# Side-chain replacements in a nanobody against a deaminase

The target is a reactive intermediate/imine deaminase from Paenibacillaceae.

Target sequence: MTMEIKYGMDELPFAASSQSDSLLFVSGQGGTDPITGKITADDLEGQTILTLENITIILSQSGLTLEDIVKVNIYLKNRSDYEQFNRIYADIIPRPYPARTLIYCDLNFDLLVEIDVIAKLRK

Starting nanobody, numbered sequentially rather than by an antibody scheme: QLQLVESGGGLVQAGGSLRLSCTASGSTFYMGWFRQGPGKEREFVASIRWLLGYPYYVDSVKGRFTISRDNAKNTLYLQMNSLKSEDTAVYYCAAFAIDGSTASVHWGKGTRVTVSS

The two are predicted to dock like this:
Amino acid sequence: MTMEIKYGMDELPFAASSQSDSLLFVSGQGGTDPITGKITADDLEGQTILTLENITIILSQSGLTLEDIVKVNIYLKNRSDYEQFNRIYADIIPRPYPARTLIYCDLNFDLLVEIDVIAKLRK
Amino acid sequence: QLQLVESGGGLVQAGGSLRLSCTASGSTFYMGWFRQGPGKEREFVASIRWLLGYPYYVDSVKGRFTISRDNAKNTLYLQMNSLKSEDTAVYYCAAFAIDGSTASVHWGKGTRVTVSS
């Protein structure tokens, strides 16, 4: 089953990101394909990588990279994924590390991880 | 405007191989292949992401198809081996690109692959 997906604020009741002064607030992302909207990996490693790639796409729309992140909020489905998540996260998120909150909660669809970030705009 | 040009389609016997190419006119964050078989809806085949080059495949092509990208040429490849009649379709290149602050999906015109028994 193939689904065509439109991008833009008119399709969903939230923006991919929102700017206030020198900060950019990025909506929660999951390991979904940006064209189909389907979850494209069924394990934590794949979902974490894809989630951070989707965040990077959104940051790039404002000329930013992962280096510009100042806060990360992480929502994990399973407590048992904590150690693996940290290893993957540390391989991708550049030093110095931003401030971080991580909690465990149920997620939309069958997501294993969801991440939102706050980044600082360059001046 | 980002443009995508596919090539490499053709007629091949079952069990054979083809290599599809898609050249993008600019930078992209995502490239992938979709296909539309006779009387079917367009379906996802494979994609490759830019951050770590993470490839993803629909189950029906795993082990037979390999997606790859040459960043220097802005070119996406799909190596299709062990082709089956069920692989007969028009194959479309898709890309996700950013123009200013706007993200959009771009499609090629497609290249036909016919697998005969």

None of these binders has been made or tested; all structures and binding effects are predictions.

## Around the target's Asp33 loop and nearby helix

Problem: Suppose the binder carries p.Ser47Asn. Is it predicted to bind more poorly?

Solution: No, about as well, so the starting design stays. Ser47 only grazes target Asp33, whereas asparagine hydrogen-bonds to it, with no evident benefit.

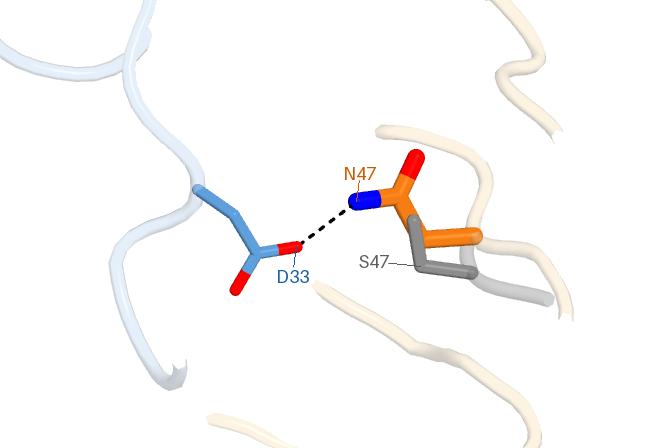
p.Ser47Asn beside target Asp33, with the old side chain gray, the new one orange and target residues blue. Only one of the repeated predictions is pictured each time, with dashes for its possible hydrogen bonds; only those that persist from model to model count as bonds in the text.

Problem: Would a design with p.Tyr30Arg and p.Trp50Pro be expected to bind less well than the start?

Solution: Yes, far less well. Binder Tyr30 hydrogen-bonds to target Asp33 and rests against Asp33, Pro34 and Ile35, while binder Trp50 meets target Thr56. The variant cannot be placed reliably, so its contacts are unknown.

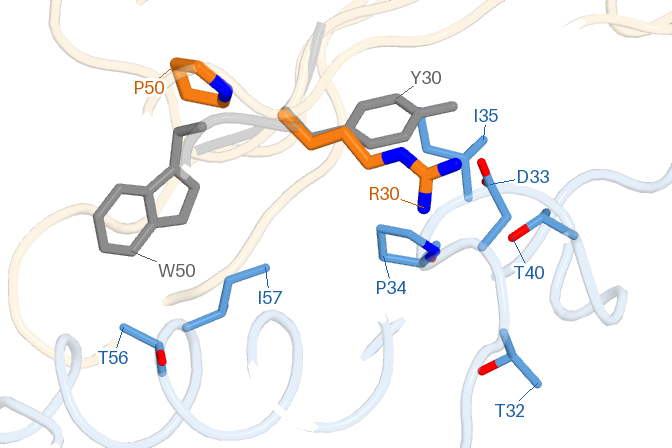
p.Tyr30Arg and p.Trp50Pro laid onto the earlier pose, near target Asp33, Pro34, Ile35 and Thr56.

Problem: Does p.Tyr30Arg alone leave predicted binding better or worse?

Solution: Far worse, again without a trustworthy pose. This replacement is enough to do the damage, perhaps because a long, charged side chain suits the target's nonpolar Pro34 and Ile35 poorly.

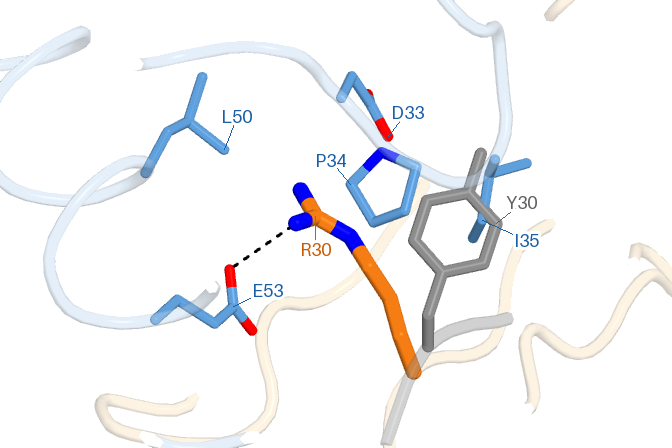
p.Tyr30Arg near target Asp33, Pro34 and Ile35.

Problem: Up, down or flat: predicted binding after p.Leu51Ile and p.Val105Ile?

Solution: Flat, and neither is kept. Binder residue 51 trades packing and a backbone hydrogen bond with target Glu53 for contact with Thr56. Binder residue 105 stays against target Ile35.

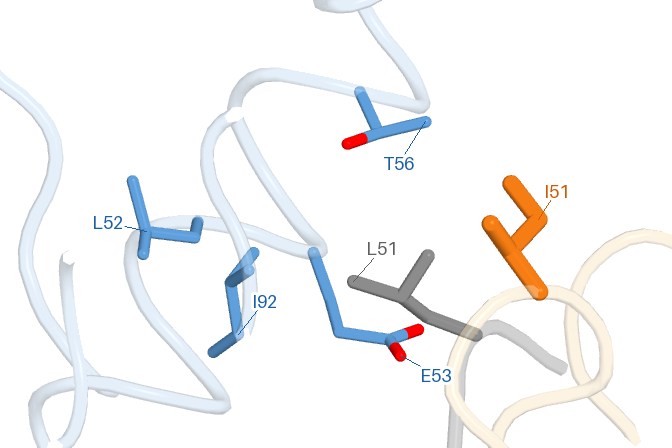
p.Leu51Ile near target Glu53 and Thr56.

Problem: Suppose p.Ser47Lys is present. Is this a poorer binder in the prediction?

Solution: Yes, a poorer one. Serine's light contact with target Asp33 suggests that lysine could form a salt bridge, but no dependable pose emerges to support that or explain the loss.

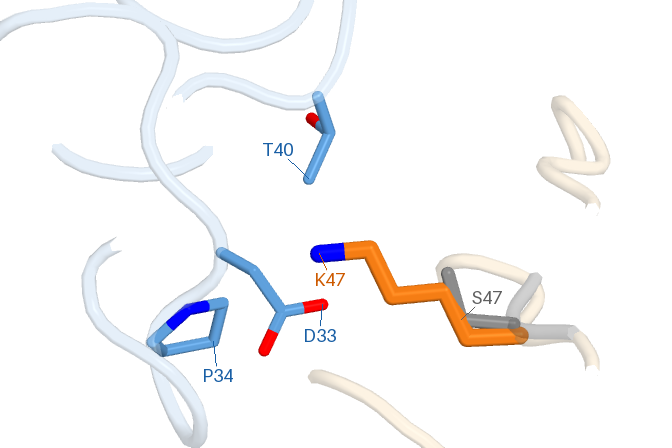
p.Ser47Lys laid onto the earlier pose, near target Asp33, Pro34 and Thr40.

## The target's Glu53 and nonpolar patches

Problem: Would the p.Arg49Tyr design be expected to bind less well than the start?

Solution: No, better, and it becomes the best design so far. Both side chains lie against target Leu50 and Glu53. Tyrosine gives up arginine's hydrogen bond to target Asn54 but reaches Pro34, and that ring-to-ring contact may outweigh the loss.

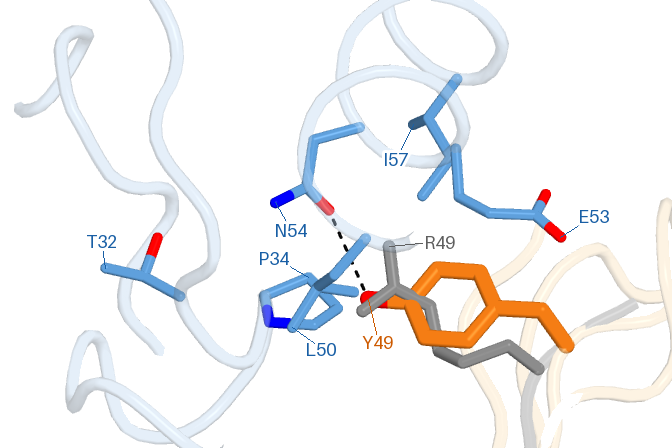
p.Arg49Tyr among target Pro34, Leu50, Glu53 and Asn54.

Problem: Does p.Val105Thr leave modelled binding better or worse than in the best design so far?

Solution: Neither, so valine stays. Valine touches target Met3 and Ile35; the similarly shaped threonine keeps only Ile35, suggesting that the Met3 contact matters little.

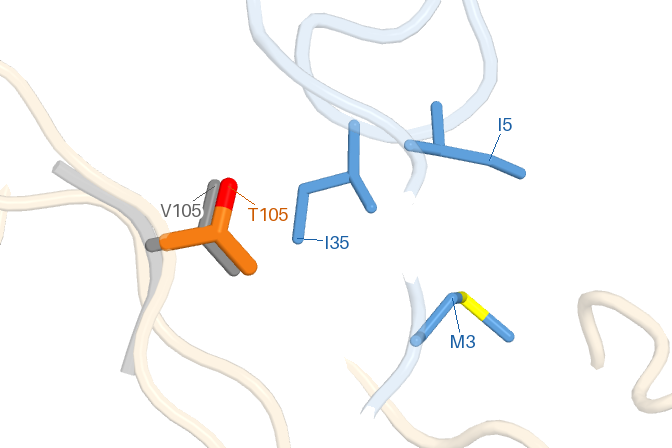
p.Val105Thr near target Met3, Ile5 and Ile35.

Problem: Up, down or flat: computed binding after p.Tyr49Arg and p.Leu52Ser?

Solution: Up, and both carry forward. The restored Arg49 lacks tyrosine's contact with target Pro34, but forms a salt bridge with Glu53 and hydrogen-bonds to Asn54 and the Thr32 backbone. Binder Ser52 gives up leucine's packing against target Ile49 and Ile92, keeps the backbone hydrogen bond to Glu53 and adds another through its hydroxyl.

This design differs from the start only by Ser52, so serine earns the credit for the gain over the start. It may help hold target Glu53 where the arginine can pair with it.

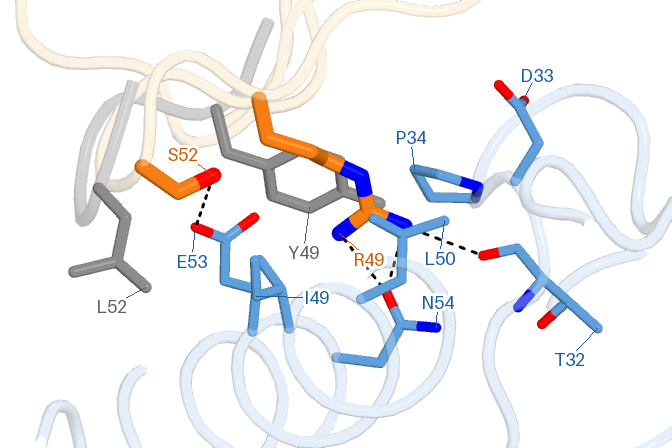
p.Tyr49Arg and p.Leu52Ser around target Thr32, Ile49, Glu53 and Asn54.

Problem: Suppose p.Phe96Met and p.Ser101Leu are added. Does predicted binding suffer?

Solution: No, it is about as good, and neither is kept. Binder residue 96 holds on to target Pro34 and exchanges Ile57 for Ile35, one nonpolar partner for another. Binder residue 101 loses its backbone hydrogen bond to target Gln61 and now just brushes it.

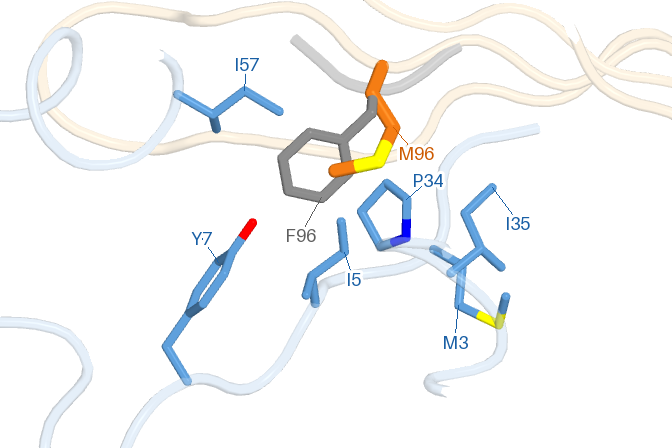
p.Phe96Met near target Pro34, Ile35 and Ile57.

Problem: Would p.Ser52His with p.Thr102Met be expected to bind less well than the best design so far?

Solution: Yes, less well. Histidine keeps both hydrogen bonds to target Glu53 and adds packing against Ile49, Glu53 and Ile92. Binder residue 102 hardly reaches target Gln61 in either form. These contacts do not explain the decline, and neither replacement can be blamed alone.

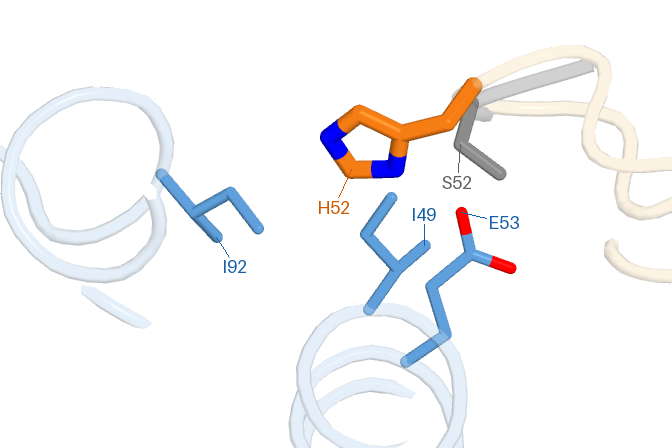
p.Ser52His beside target Ile49, Glu53 and Ile92.

## From the target's Pro34 and Ile35 to Gln61

Problem: Is predicted binding better or worse with p.Tyr30Val?

Solution: Better, and valine is kept. It loses tyrosine's contacts with target Asp33 but still lies against Pro34 and Ile35. Binder Ser47 now hydrogen-bonds to target Asp33, while binder Arg49 and Phe96 gain contact with target Pro34 and Ile35, respectively. A compact nonpolar side chain may let these neighbours settle closer to the loop.

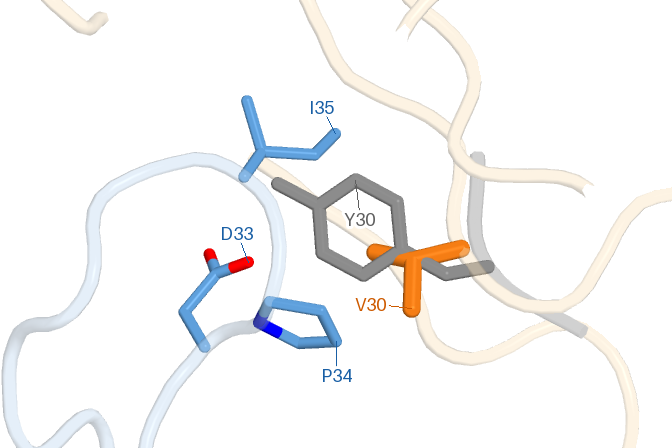
p.Tyr30Val against target Asp33, Pro34 and Ile35.

Problem: Up, down or flat: modelled binding after p.Ile98Val and p.Val105Thr?

Solution: Up, and both join the best design so far. Binder residue 98 lets go of target Ile57 but keeps Gln61, which binder Ala103 now also touches. Binder residue 105 remains on target Ile35, and binder Arg49 leaves target Pro34. Threonine alone is neutral in an earlier design, which hints that the shorter Val98 helps its loop fit, but no design isolates it.

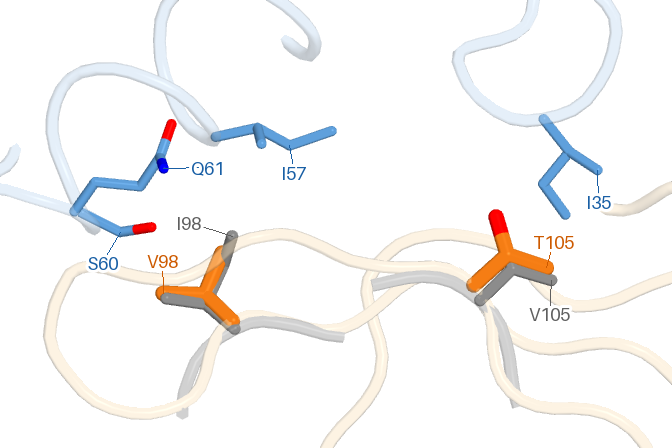
p.Ile98Val and p.Val105Thr near target Ile35, Ile57 and Gln61.

Problem: Suppose p.Ala103Leu is present. Is a poorer binder predicted?

Solution: Yes, a far poorer one. Alanine touches only target Gln61; leucine adds Ile5 and Ile57, plus backbone hydrogen bonds with Glu4 and Lys6. However, binder Ser52 loses its backbone bond to target Glu53, and binder Tyr54 and Phe96 leave target Gly46 and Ile57, respectively. The extra bulk seems to buy new contacts at the cost of more useful ones.

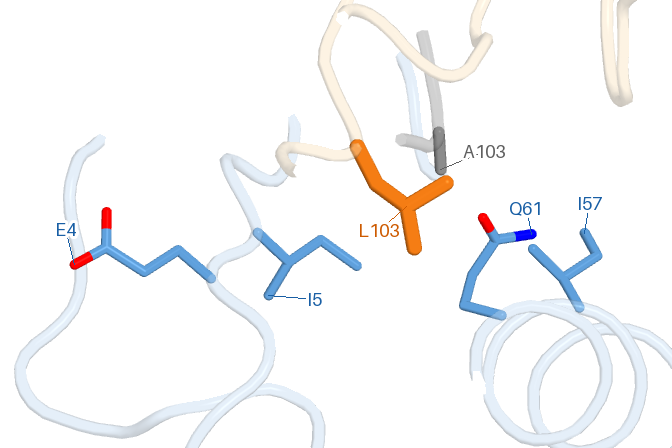
p.Ala103Leu among target Glu4, Ile5, Ile57 and Gln61.

## Along the target helix from Glu53 to Ser60

Problem: Would the p.Leu51Ile design be expected to bind less well than the best design so far?

Solution: No, about as well, so leucine stays. Both isomers only skim target Glu53 and Thr56, which probably makes their shape unimportant.

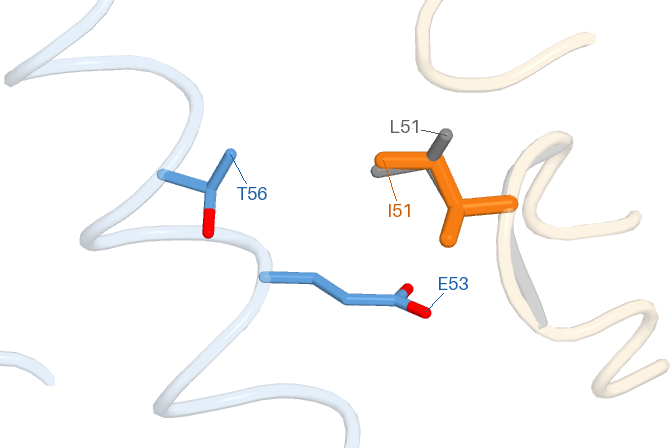
p.Leu51Ile beside target Glu53 and Thr56.

Problem: Does p.Phe29Gly leave computed binding better or worse?

Solution: Far worse. The ring rests on target Ile57 and Ser60, whereas glycine scarcely reaches Ile57 and Gln61. The binder shifts: its Ser52 loses the backbone bond to target Glu53, and its Tyr54 leaves target Ala41 and Gly46. The ring appears to anchor the pose.

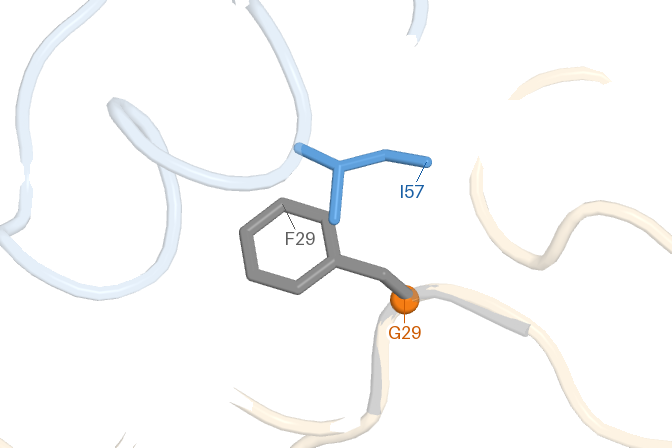
p.Phe29Gly beside target Ile57, with the old binder laid onto the new pose.

Problem: Up, down or flat: predicted binding after p.Phe29Tyr and p.Phe96Val?

Solution: Down. Tyr29 preserves the ring's contacts and adds a hydrogen bond to target Ser60. Val96 keeps target Pro34 and Ile35 but loses Ile57, and binder Ser101 cedes its backbone bond with target Gln61 to binder Ala103. Reduced packing is a plausible cause, though the two replacements cannot be separated.

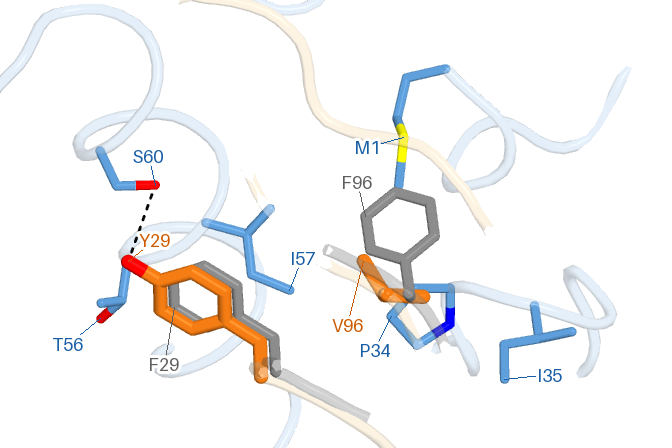
p.Phe29Tyr and p.Phe96Val near target Pro34, Ile35, Ile57 and Ser60.

Problem: Suppose the binder has p.Ser52Arg and p.Tyr56Glu. Is its modelled binding poorer?

Solution: Yes, much poorer, and the pose moves. Arg52 touches target Ile92 but lacks both of serine's hydrogen bonds to Glu53. Binder residue 56 still meets target Thr40. The lost bonds may matter, as may a new negative charge facing an acidic region of the target.

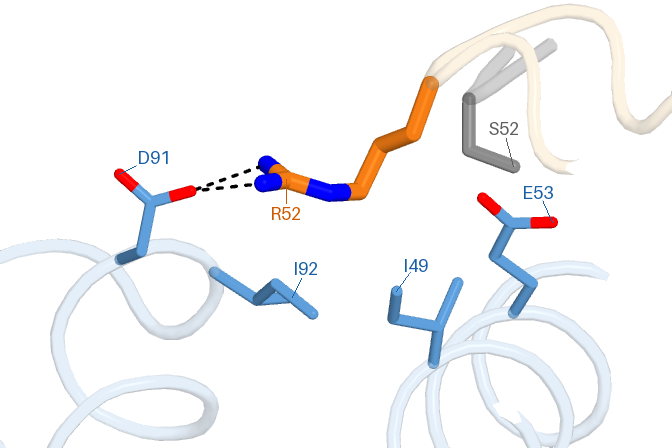
p.Ser52Arg near target Ile49, Glu53, Asp91 and Ile92.

Problem: Would the p.Phe96Thr design be expected to bind less well than the best design so far?

Solution: Yes, far less well. Phenylalanine spans target Pro34, Ile35 and Ile57, while threonine reaches only Pro34. A small polar side chain probably cannot bridge the nonpolar surfaces of loop and helix, and new contacts elsewhere, such as binder Trp107 on target Met1, do not compensate.

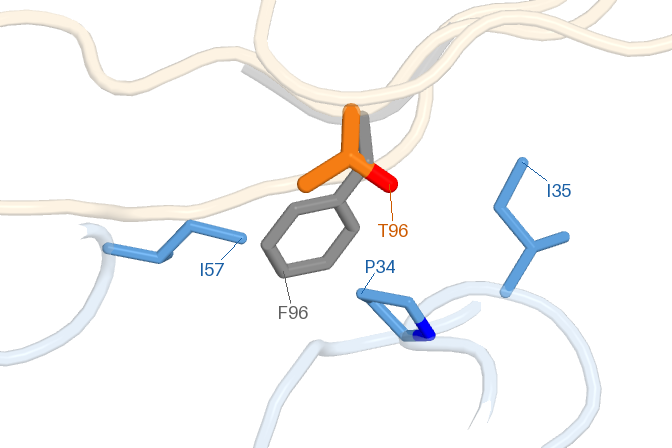
p.Phe96Thr beside target Pro34, Ile35 and Ile57.

## What this target wants from a binder

The best design overall carries p.Tyr30Val, p.Leu52Ser, p.Ile98Val and p.Val105Thr. It is predicted to bind far better than the start, with a confidently modelled interface.

Final sequence: QLQLVESGGGLVQAGGSLRLSCTASGSTFVMGWFRQGPGKEREFVASIRWLSGYPYYVDSVKGRFTISRDNAKNTLYLQMNSLKSEDTAVYYCAAFAVDGSTASTHWGKGTRVTVSS

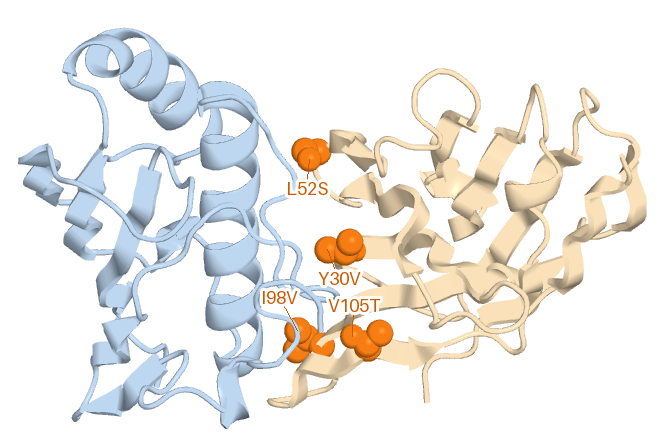
The final complex, with the target pale blue, the binder pale orange and side chains that differ from the start as orange spheres.

The predictions favor large nonpolar side chains at two binder positions: Phe29 on the target helix, and Phe96 between that helix and the target's Pro34 loop, where methionine also appears tolerable. For polar contacts, they favor binder Arg49 and Ser52 together on target Glu53, and serine or asparagine at binder position 47 beside target Asp33. Elsewhere they favor compact binder residues: Val30 and Thr105 against the loop, and Val98 and Ala103 against target Gln61.

They argue against removing the binder's ring at 29, shrinking 96 to threonine, enlarging 103 to leucine, or placing long, positively charged side chains at 30 or 47. Both paired replacements that enlarge Ser52 also fare worse. Extra contacts alone do not guarantee better predicted binding, especially when they displace existing ones.